Substitutions in a nanobody against trigger factor

A loop histidine, beside a cluster of aromatic side chains, marks this site on the FKBP-type PPIase domain of trigger factor from Bacillus mycoides. All structures and outcomes here are computed rather than measured, and real binding may differ.

Target sequence: GDTAVIDFEGFVDGEAFEGGKGENYSLAIGSGTFIPGFEEQVIGLKSGDSKEVEVSFPEEYHAAELAGKPATFKVTIHEIKTKELP

Starting nanobody: EVQLLESGGGEVQPGGSLRLSCAASGFSVDNNDMSWYRQAPGKQREWVSTIEAFGGTYYAESVKGRFTISRDNAKNTLYLQMSSLRAEDTAVYYCAKPLGIFGSAKTSDIDYWGQGTLVTVKP

Folding the sequences together gives this model.
């Protein structure tokens, strides 16, 4: 149930692609709101950690040039937000 | 609570233009992927266009060059500018918020739908 605030930059075939770079994105762990396989690879990372996360774009994807392709995202964790407590 | 409210549909002659609007509430259209879909009578709902949170715009081949997706973050509103309209563009058009970013275009992966706005291109 935690939220990770991340920066990311995605690469396909070693090249950065448009729309693949974002900053301060709030990812709710366990939500499935990013590419399948992504959030599993960021589990256990802490603020300040970086990792190269490997995933594949869905086959049915709006950008045909990316559909079904493996991608690498360079991810940096800025902050882990724990569930609010009373 | 998330709501998507489409407007701007109506009747238009072939070759004409319309601008659809989708007023969003309960979330910001900034930093989200946002999409338009449409459903013609007797057909399945189909993807029309997506504007990415951190990237560009994408269009179904059938509308490329004729439709333009955009957003106004200050008004929290998504737009679809349609031009060179044809009879086959007649459909109910839906504003859609995908579950997340980089997600599939399948309708089952859409988090929220609007009510739809009817566009009729007269023969």
């Amino acid at each position: 149930g935690d939220t990770a605030v991340i920066d990311f930059e995605g690469f396909v075939d070693g090249e950065a692609f448009e729309g693949g770079k974002g900053e301060n994105y709030s990812l709710a762990i366990g939500s499935g709101t990013f590419i399948p396989g992504f959030e599993e690879q960021v589990i256990g990372l802490k603020s300040g950690d970086s990792k190269e996360v490997e995933v594949s774009f869905p086959e049915e994807y709006h950008a045909a040039e990316l559909a079904g392709k493996p991608a690498t995202f360079k991810v940096t964790i800025h902050e882990i937000k724990t569930k609010e407590l009373p | 609570e998330v709501q998507l409210l489409e407007s701007g549909g109506g009747e238009v002659q072939p070759g004409g233009s319309l601008r659809l609007s989708c007023a969003a509430s309960g979330f910001s259209v900034d930093n989200n992927d946002m999409s338009w879909y449409r459903q013609a009578p007797g057909k399945q709902r189909e993807w029309v266009s997506t504007i990415e949170a951190f990237g560009g715009t994408y269009y179904a081949e059938s509308v490329k060059g004729r439709f333009t997706i955009s957003r106004d973050n200050a008004k929290n509103t998504l737009y679809l500018q349609m031009s060179s309209l044809r009879a086959e563009d007649t459909a109910v058009y839906y504003c859609a918020k995908p579950l997340g970013i980089f997600g599939s275009a399948k309708t089952s992966d859409i988090d929220y739908w609007g009510q739809g706005t009817l566009v009729t291109v007269k023969p």

Numbering is sequential along each chain. Initially, binder W47, T50, E52 and Y58 surround that histidine, target H62, while binder F54 in CDR2 and I101 and F102 in CDR3 meet the aromatic cluster. Each design is made from the best design so far, and only improvements carry forward.

Is A105T an improvement or a regression in predicted binding? An improvement, so it is kept. In CDR3, alanine offers only a backbone hydrogen bond with target E60. Threonine preserves it and also reaches target Y61 and H62, probably filling space that alanine leaves empty.

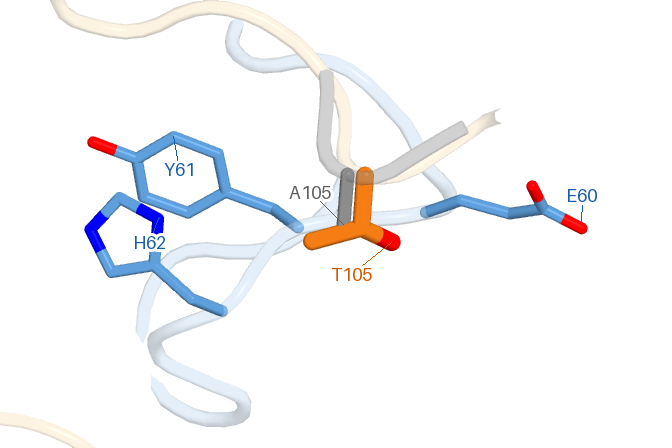
A105T, with the old side chain gray, the new one orange, and target E60, Y61 and H62 blue. Throughout, dashed lines are the polar contacts of just the one model drawn; only those that persist from model to model count as bonds in the text.

Is the design with D33Q and G100R predicted to be the better binder? Yes, and both carry forward. Position 33 in CDR1 still only grazes the target. In CDR3, arginine extends along target G32, T33, F34 and P36 and hydrogen-bonds to the G32 backbone, where glycine merely brushes T33. That looks the likelier contribution, though this pair cannot prove it.

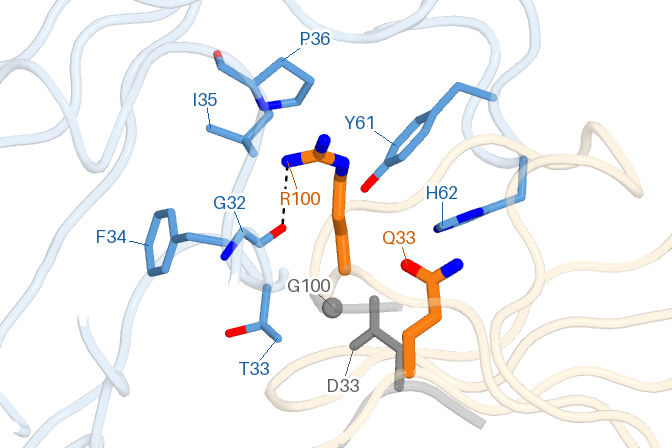
G100R and D33Q with target G32 through P36, Y61 and H62.

If built, would a design with T50Y and F54H beat the best design so far? Probably not; it is predicted to fall far short. Both sit in CDR2. Tyrosine still meets target H62, but the more polar histidine gives up phenylalanine's contacts with target F8, K21, G22 and Y25, a plausible cause of the drop.

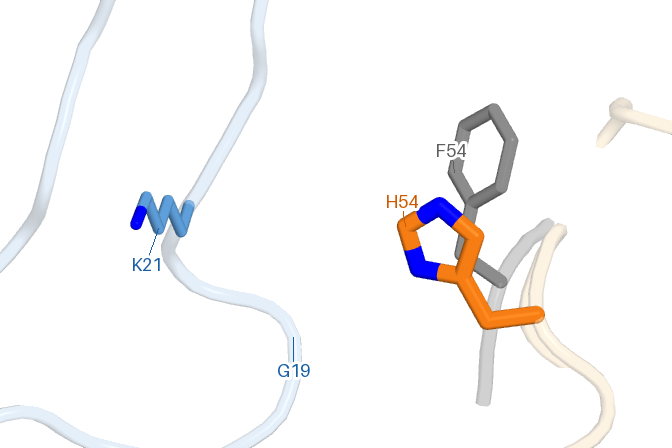
F54H near target G19 and K21, with the old binder laid onto the new pose.

Do Y58R and G103M improve or worsen modelled binding? They worsen it greatly, and the nanobody cannot be placed reliably. Beforehand, Y58 in CDR2 rests against target H62 and A63, and G103 in CDR3 skims target Y61 and H62. Losing the ring or crowding the glycine's position could each be responsible.

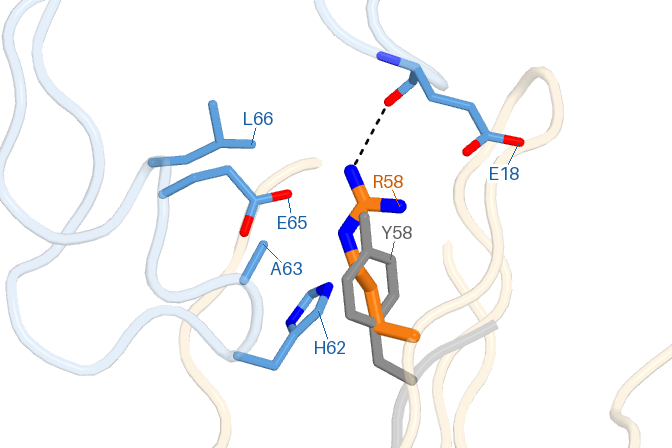
Y58R with target E18, H62, A63 and E65.

Are E52S and T105I predicted to make a better binder? No, a worse one. In CDR2, the short serine loses glutamate's hydrogen bond to target H62 and hardly reaches the ring. Isoleucine retains threonine's contacts, so suspicion falls on the serine, although binder F102 also loses a backbone hydrogen bond with target F34.

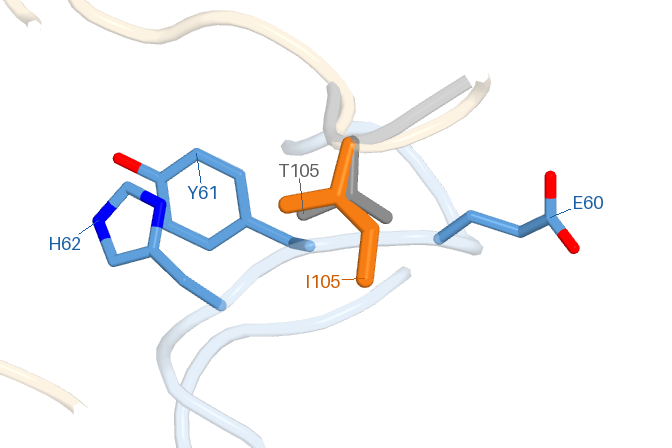
T105I with target E60, Y61 and H62.

Would F54L with G55F outdo the best design so far? Probably not; expected binding is much weaker. Leucine only brushes target G19, abandoning the patch that F54 covers, and the new ring next door in CDR2 finds no stable partner. Hydrophobicity alone seems insufficient here.

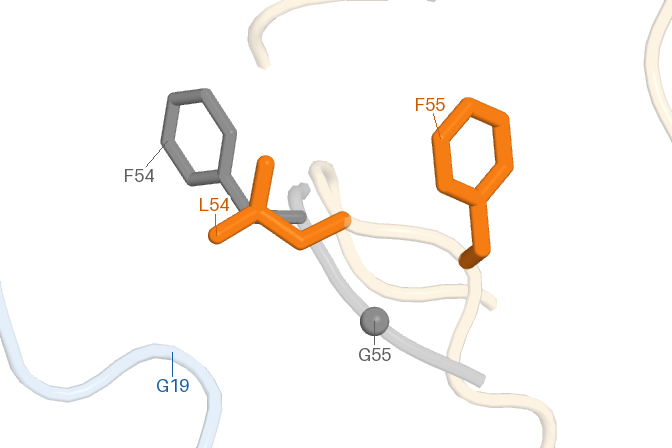
F54L and G55F near target G19, with the old binder laid onto the new pose.

Is F102I a step forward or back in predicted binding? A large step back, with no dependable placement on the target. Binder F102 nestles among target F8, G20, F34, I35, F57 and F73. A shorter, branched side chain probably cannot fill this aromatic pocket as a flat ring does.

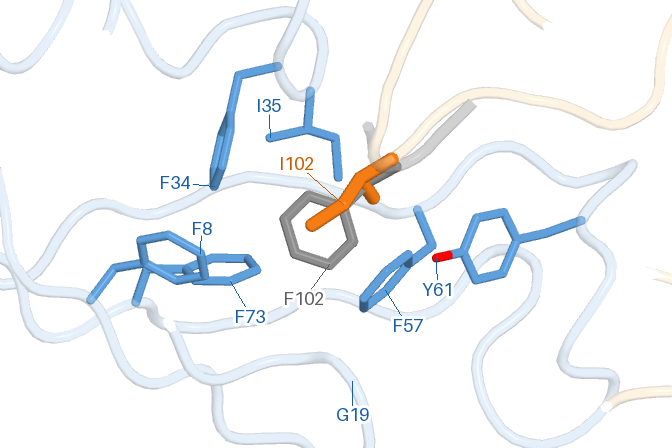
F102I with target F8, F34, I35, F57 and F73.

Is the design with Q33F and F102Y predicted to bind better? Yes, and both are kept. Binder F33 now rests against target H62. Y102 retains the pocket contacts and adds a hydrogen bond to the target G19 backbone, presumably through its hydroxyl. Its backbone bond with target F34 goes, while binder R100 and I101 gain bonds to the backbones of target F34 and I35, respectively. Either substitution could supply the gain.

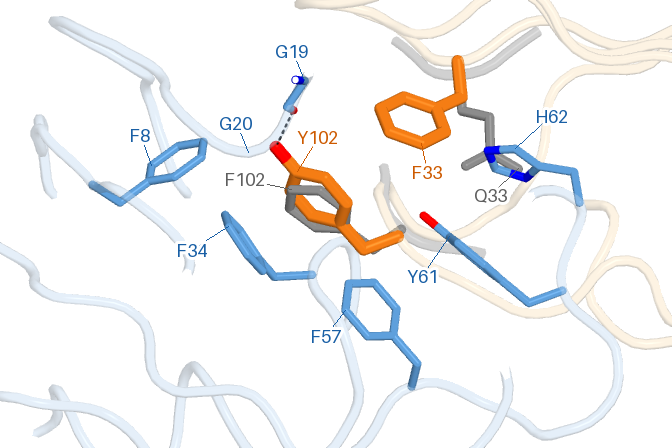
F102Y and Q33F with target F8, G19, F34, F57 and H62.

If built, would I101L beat the best design so far? Probably not; it is predicted to be far weaker, and its position on the target is uncertain. Isoleucine touches target Y25 and F34 while its backbone pairs with target T33 and I35. Leucine is the same size, so the location of the branch may matter.

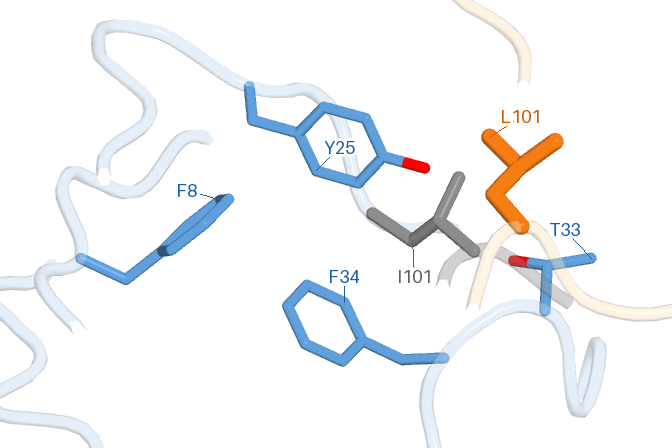
I101L laid onto the earlier pose, with target F8, Y25, T33 and F34.

Are F54Y and Y102H an improvement or a regression? A large predicted regression, without a trustworthy complex. Histidine is smaller and less hydrophobic than the tyrosine filling the pocket, while a hydroxyl at binder position 54 might crowd target K21 or G22. Their effects cannot be separated.

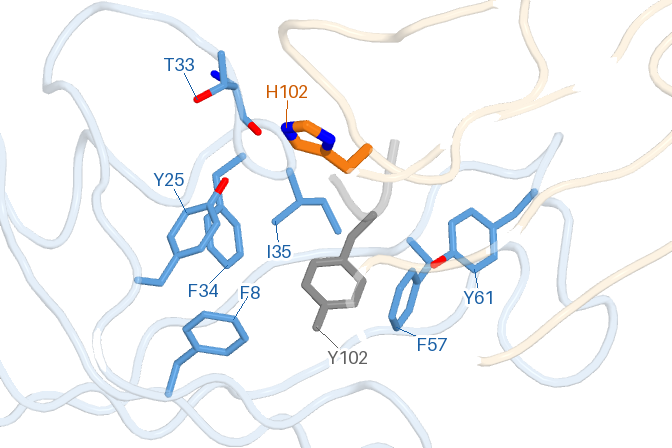
Y102H laid onto the earlier pose, with target F8, F34, I35 and F57.

Do I101T and G103A give the better predicted binder? No, a much worse one, with no settled orientation. Threonine keeps isoleucine's branching but brings polarity to a position facing target Y25 and F34. Alanine may restrict the loop where glycine passes target P58 and Y61.

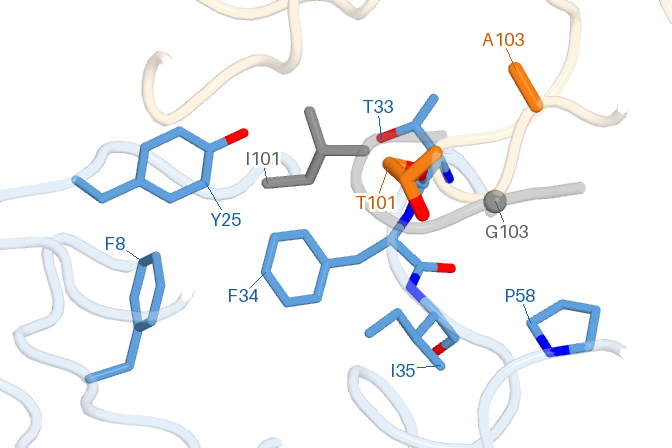
I101T and G103A with target Y25, F34 and P58.

Would T50H with R100L come out ahead? Probably not; modelled binding falls sharply and the arrangement is unreliable. Leucine's side chain cannot reproduce arginine's hydrogen bonds to the backbone of target G32 and F34, and histidine may fit poorly beside target H62.

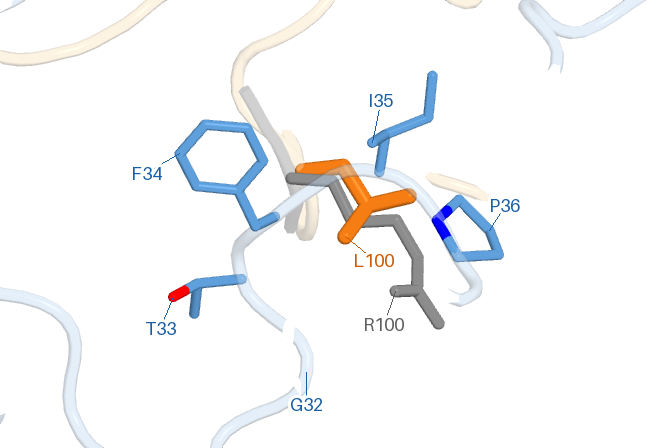
R100L laid onto the earlier pose, with target G32 through P36.

Does T50S help or hurt predicted binding? It hurts greatly. Without threonine's methyl group, serine scarcely meets target H62. Farther away, binder F54 loses target K21, and binder R100 and I101 lose their hydrogen bonds to target F34 and I35. Other contacts form, but the methyl may help seat the whole interface.

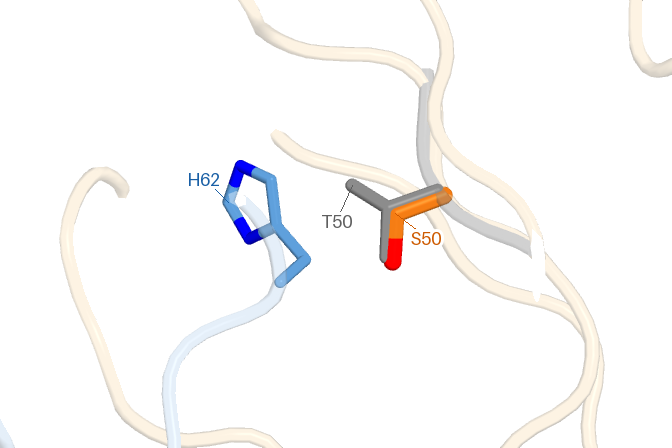
T50S beside target H62.

Is the design with S104R and T105H predicted to be stronger? No, far weaker, and no convincing complex emerges. In CDR3, S104 lies against target P58 and T105 against target E60, Y61 and H62. This close approach probably leaves little room for bulky replacements.

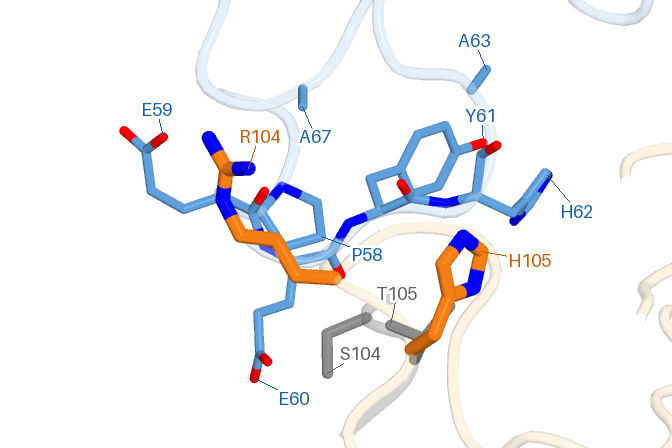
S104R and T105H laid onto the earlier pose, with target P58 through A63.

If built, would T50Y with S104H surpass the best design so far? Probably not; it is expected to trail badly, with its placement unresolved. Rings replace small side chains facing target H62 and P58. Crowding is possible, though tyrosine at binder position 50 does maintain contact in an earlier design.

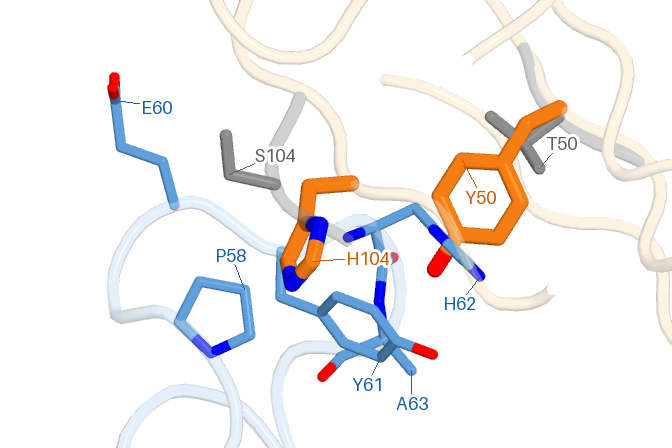
S104H and T50Y laid onto the earlier pose, with target P58, E60 and H62.

Is R100G a gain or a loss in computed binding? A large loss. Restoring glycine removes arginine's hydrogen bonds and leaves only a faint touch on target T33. Binder I101 also loses its backbone bond with target I35. This reversal isolates arginine's value in the present design.

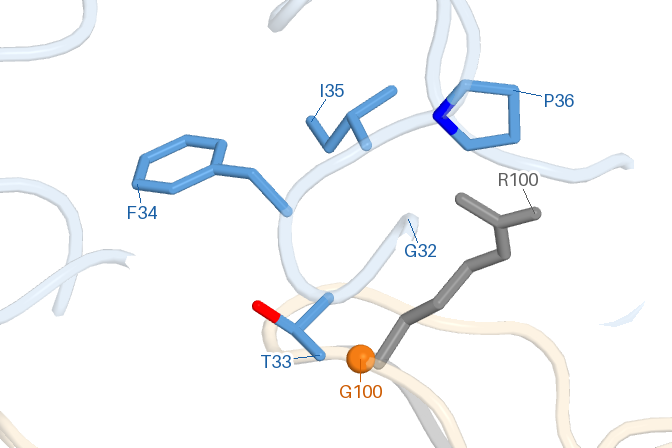
R100G with target G32 through P36.

Are L99N and R100Y predicted to strengthen binding? No, they weaken it severely, leaving the geometry in doubt. L99 in CDR3 only skirts target S31, G32 and T33. The likelier cost is exchanging flexible arginine for a rigid ring that may not reach the same target backbone groups.

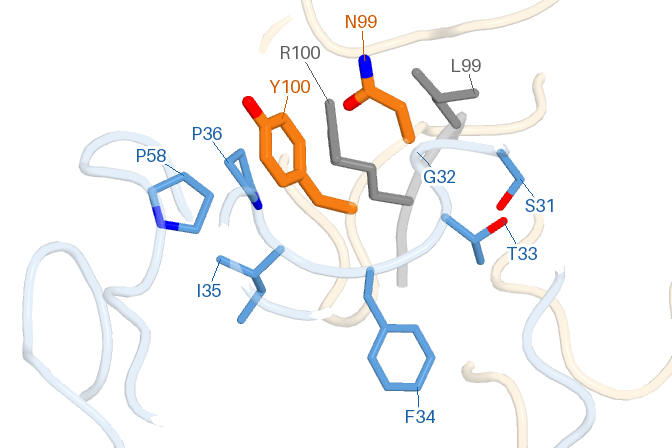
R100Y and L99N with target S31 through P36.

Would F54E with Y58S beat the best design so far? Probably not; predicted binding is far poorer, with no credible fit. CDR2 loses the ring facing target F8 and Y25 and the ring facing target H62 and A63. Burying glutamate's charge may be costly, even with target K21 nearby.

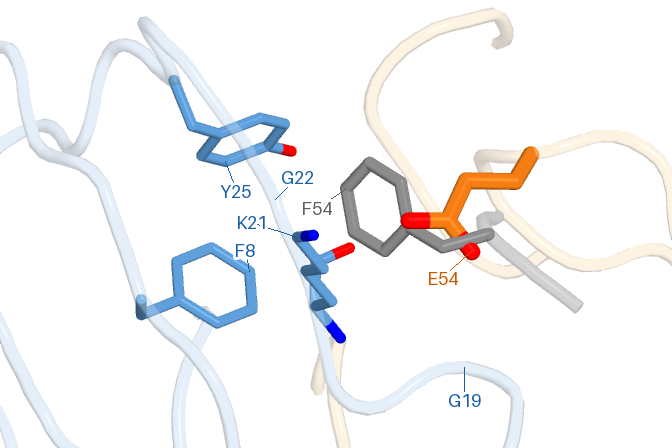
F54E with target F8, K21, G22 and Y25.

Are E52M and F54T an advance or a setback? A large predicted setback, and the binding arrangement is unclear. Methionine is a poor replacement for glutamate as a hydrogen-bond partner of target H62, and threonine probably covers too little of the surface around target F8 and Y25.

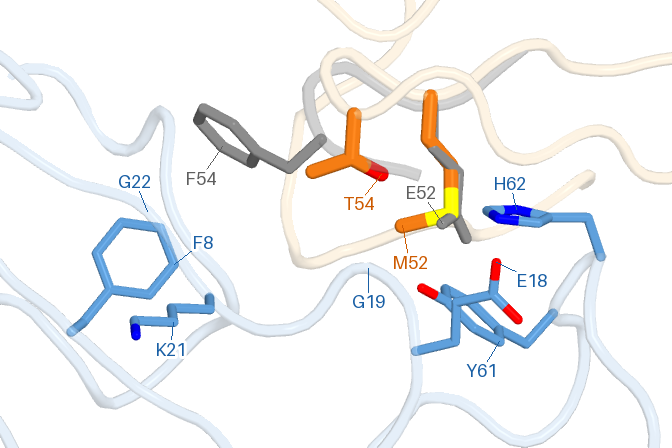
F54T and E52M laid onto the earlier pose, with target F8, K21 and H62.

The best design overall carries D33F (by way of glutamine), G100R, F102Y and A105T. It is predicted to bind far better than the starting nanobody, with moderate confidence in the modelled interface.

Final sequence: EVQLLESGGGEVQPGGSLRLSCAASGFSVDNNFMSWYRQAPGKQREWVSTIEAFGGTYYAESVKGRFTISRDNAKNTLYLQMSSLRAEDTAVYYCAKPLRIYGSTKTSDIDYWGQGTLVTVKP

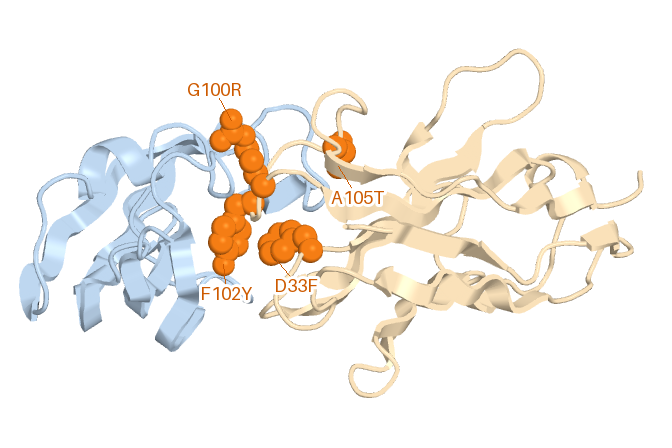
The final complex, with the target pale blue, the binder pale orange and side chains that differ from the start as orange spheres.

The predictions favor a CDR3 that fills the aromatic pocket and hydrogen-bonds to the target backbone. On the binder, that means arginine at 100, isoleucine at 101 and a six-membered aromatic ring at 102, tyrosine in the best design, with CDR2's F54 covering target F8 and Y25. Around target H62, they favor binder threonines at 50 and 105, and the best design also has a hydrogen-bonding glutamate at 52 and aromatic rings at 33, 47 and 58.

The clearest things to avoid are T50S, R100G, I101L and F102I, each sharply unfavorable on its own. Replacing binder E52, F54 or Y58, or enlarging T50, G103 or S104, also looks unfavorable in the predictions, though that evidence comes only from paired substitutions.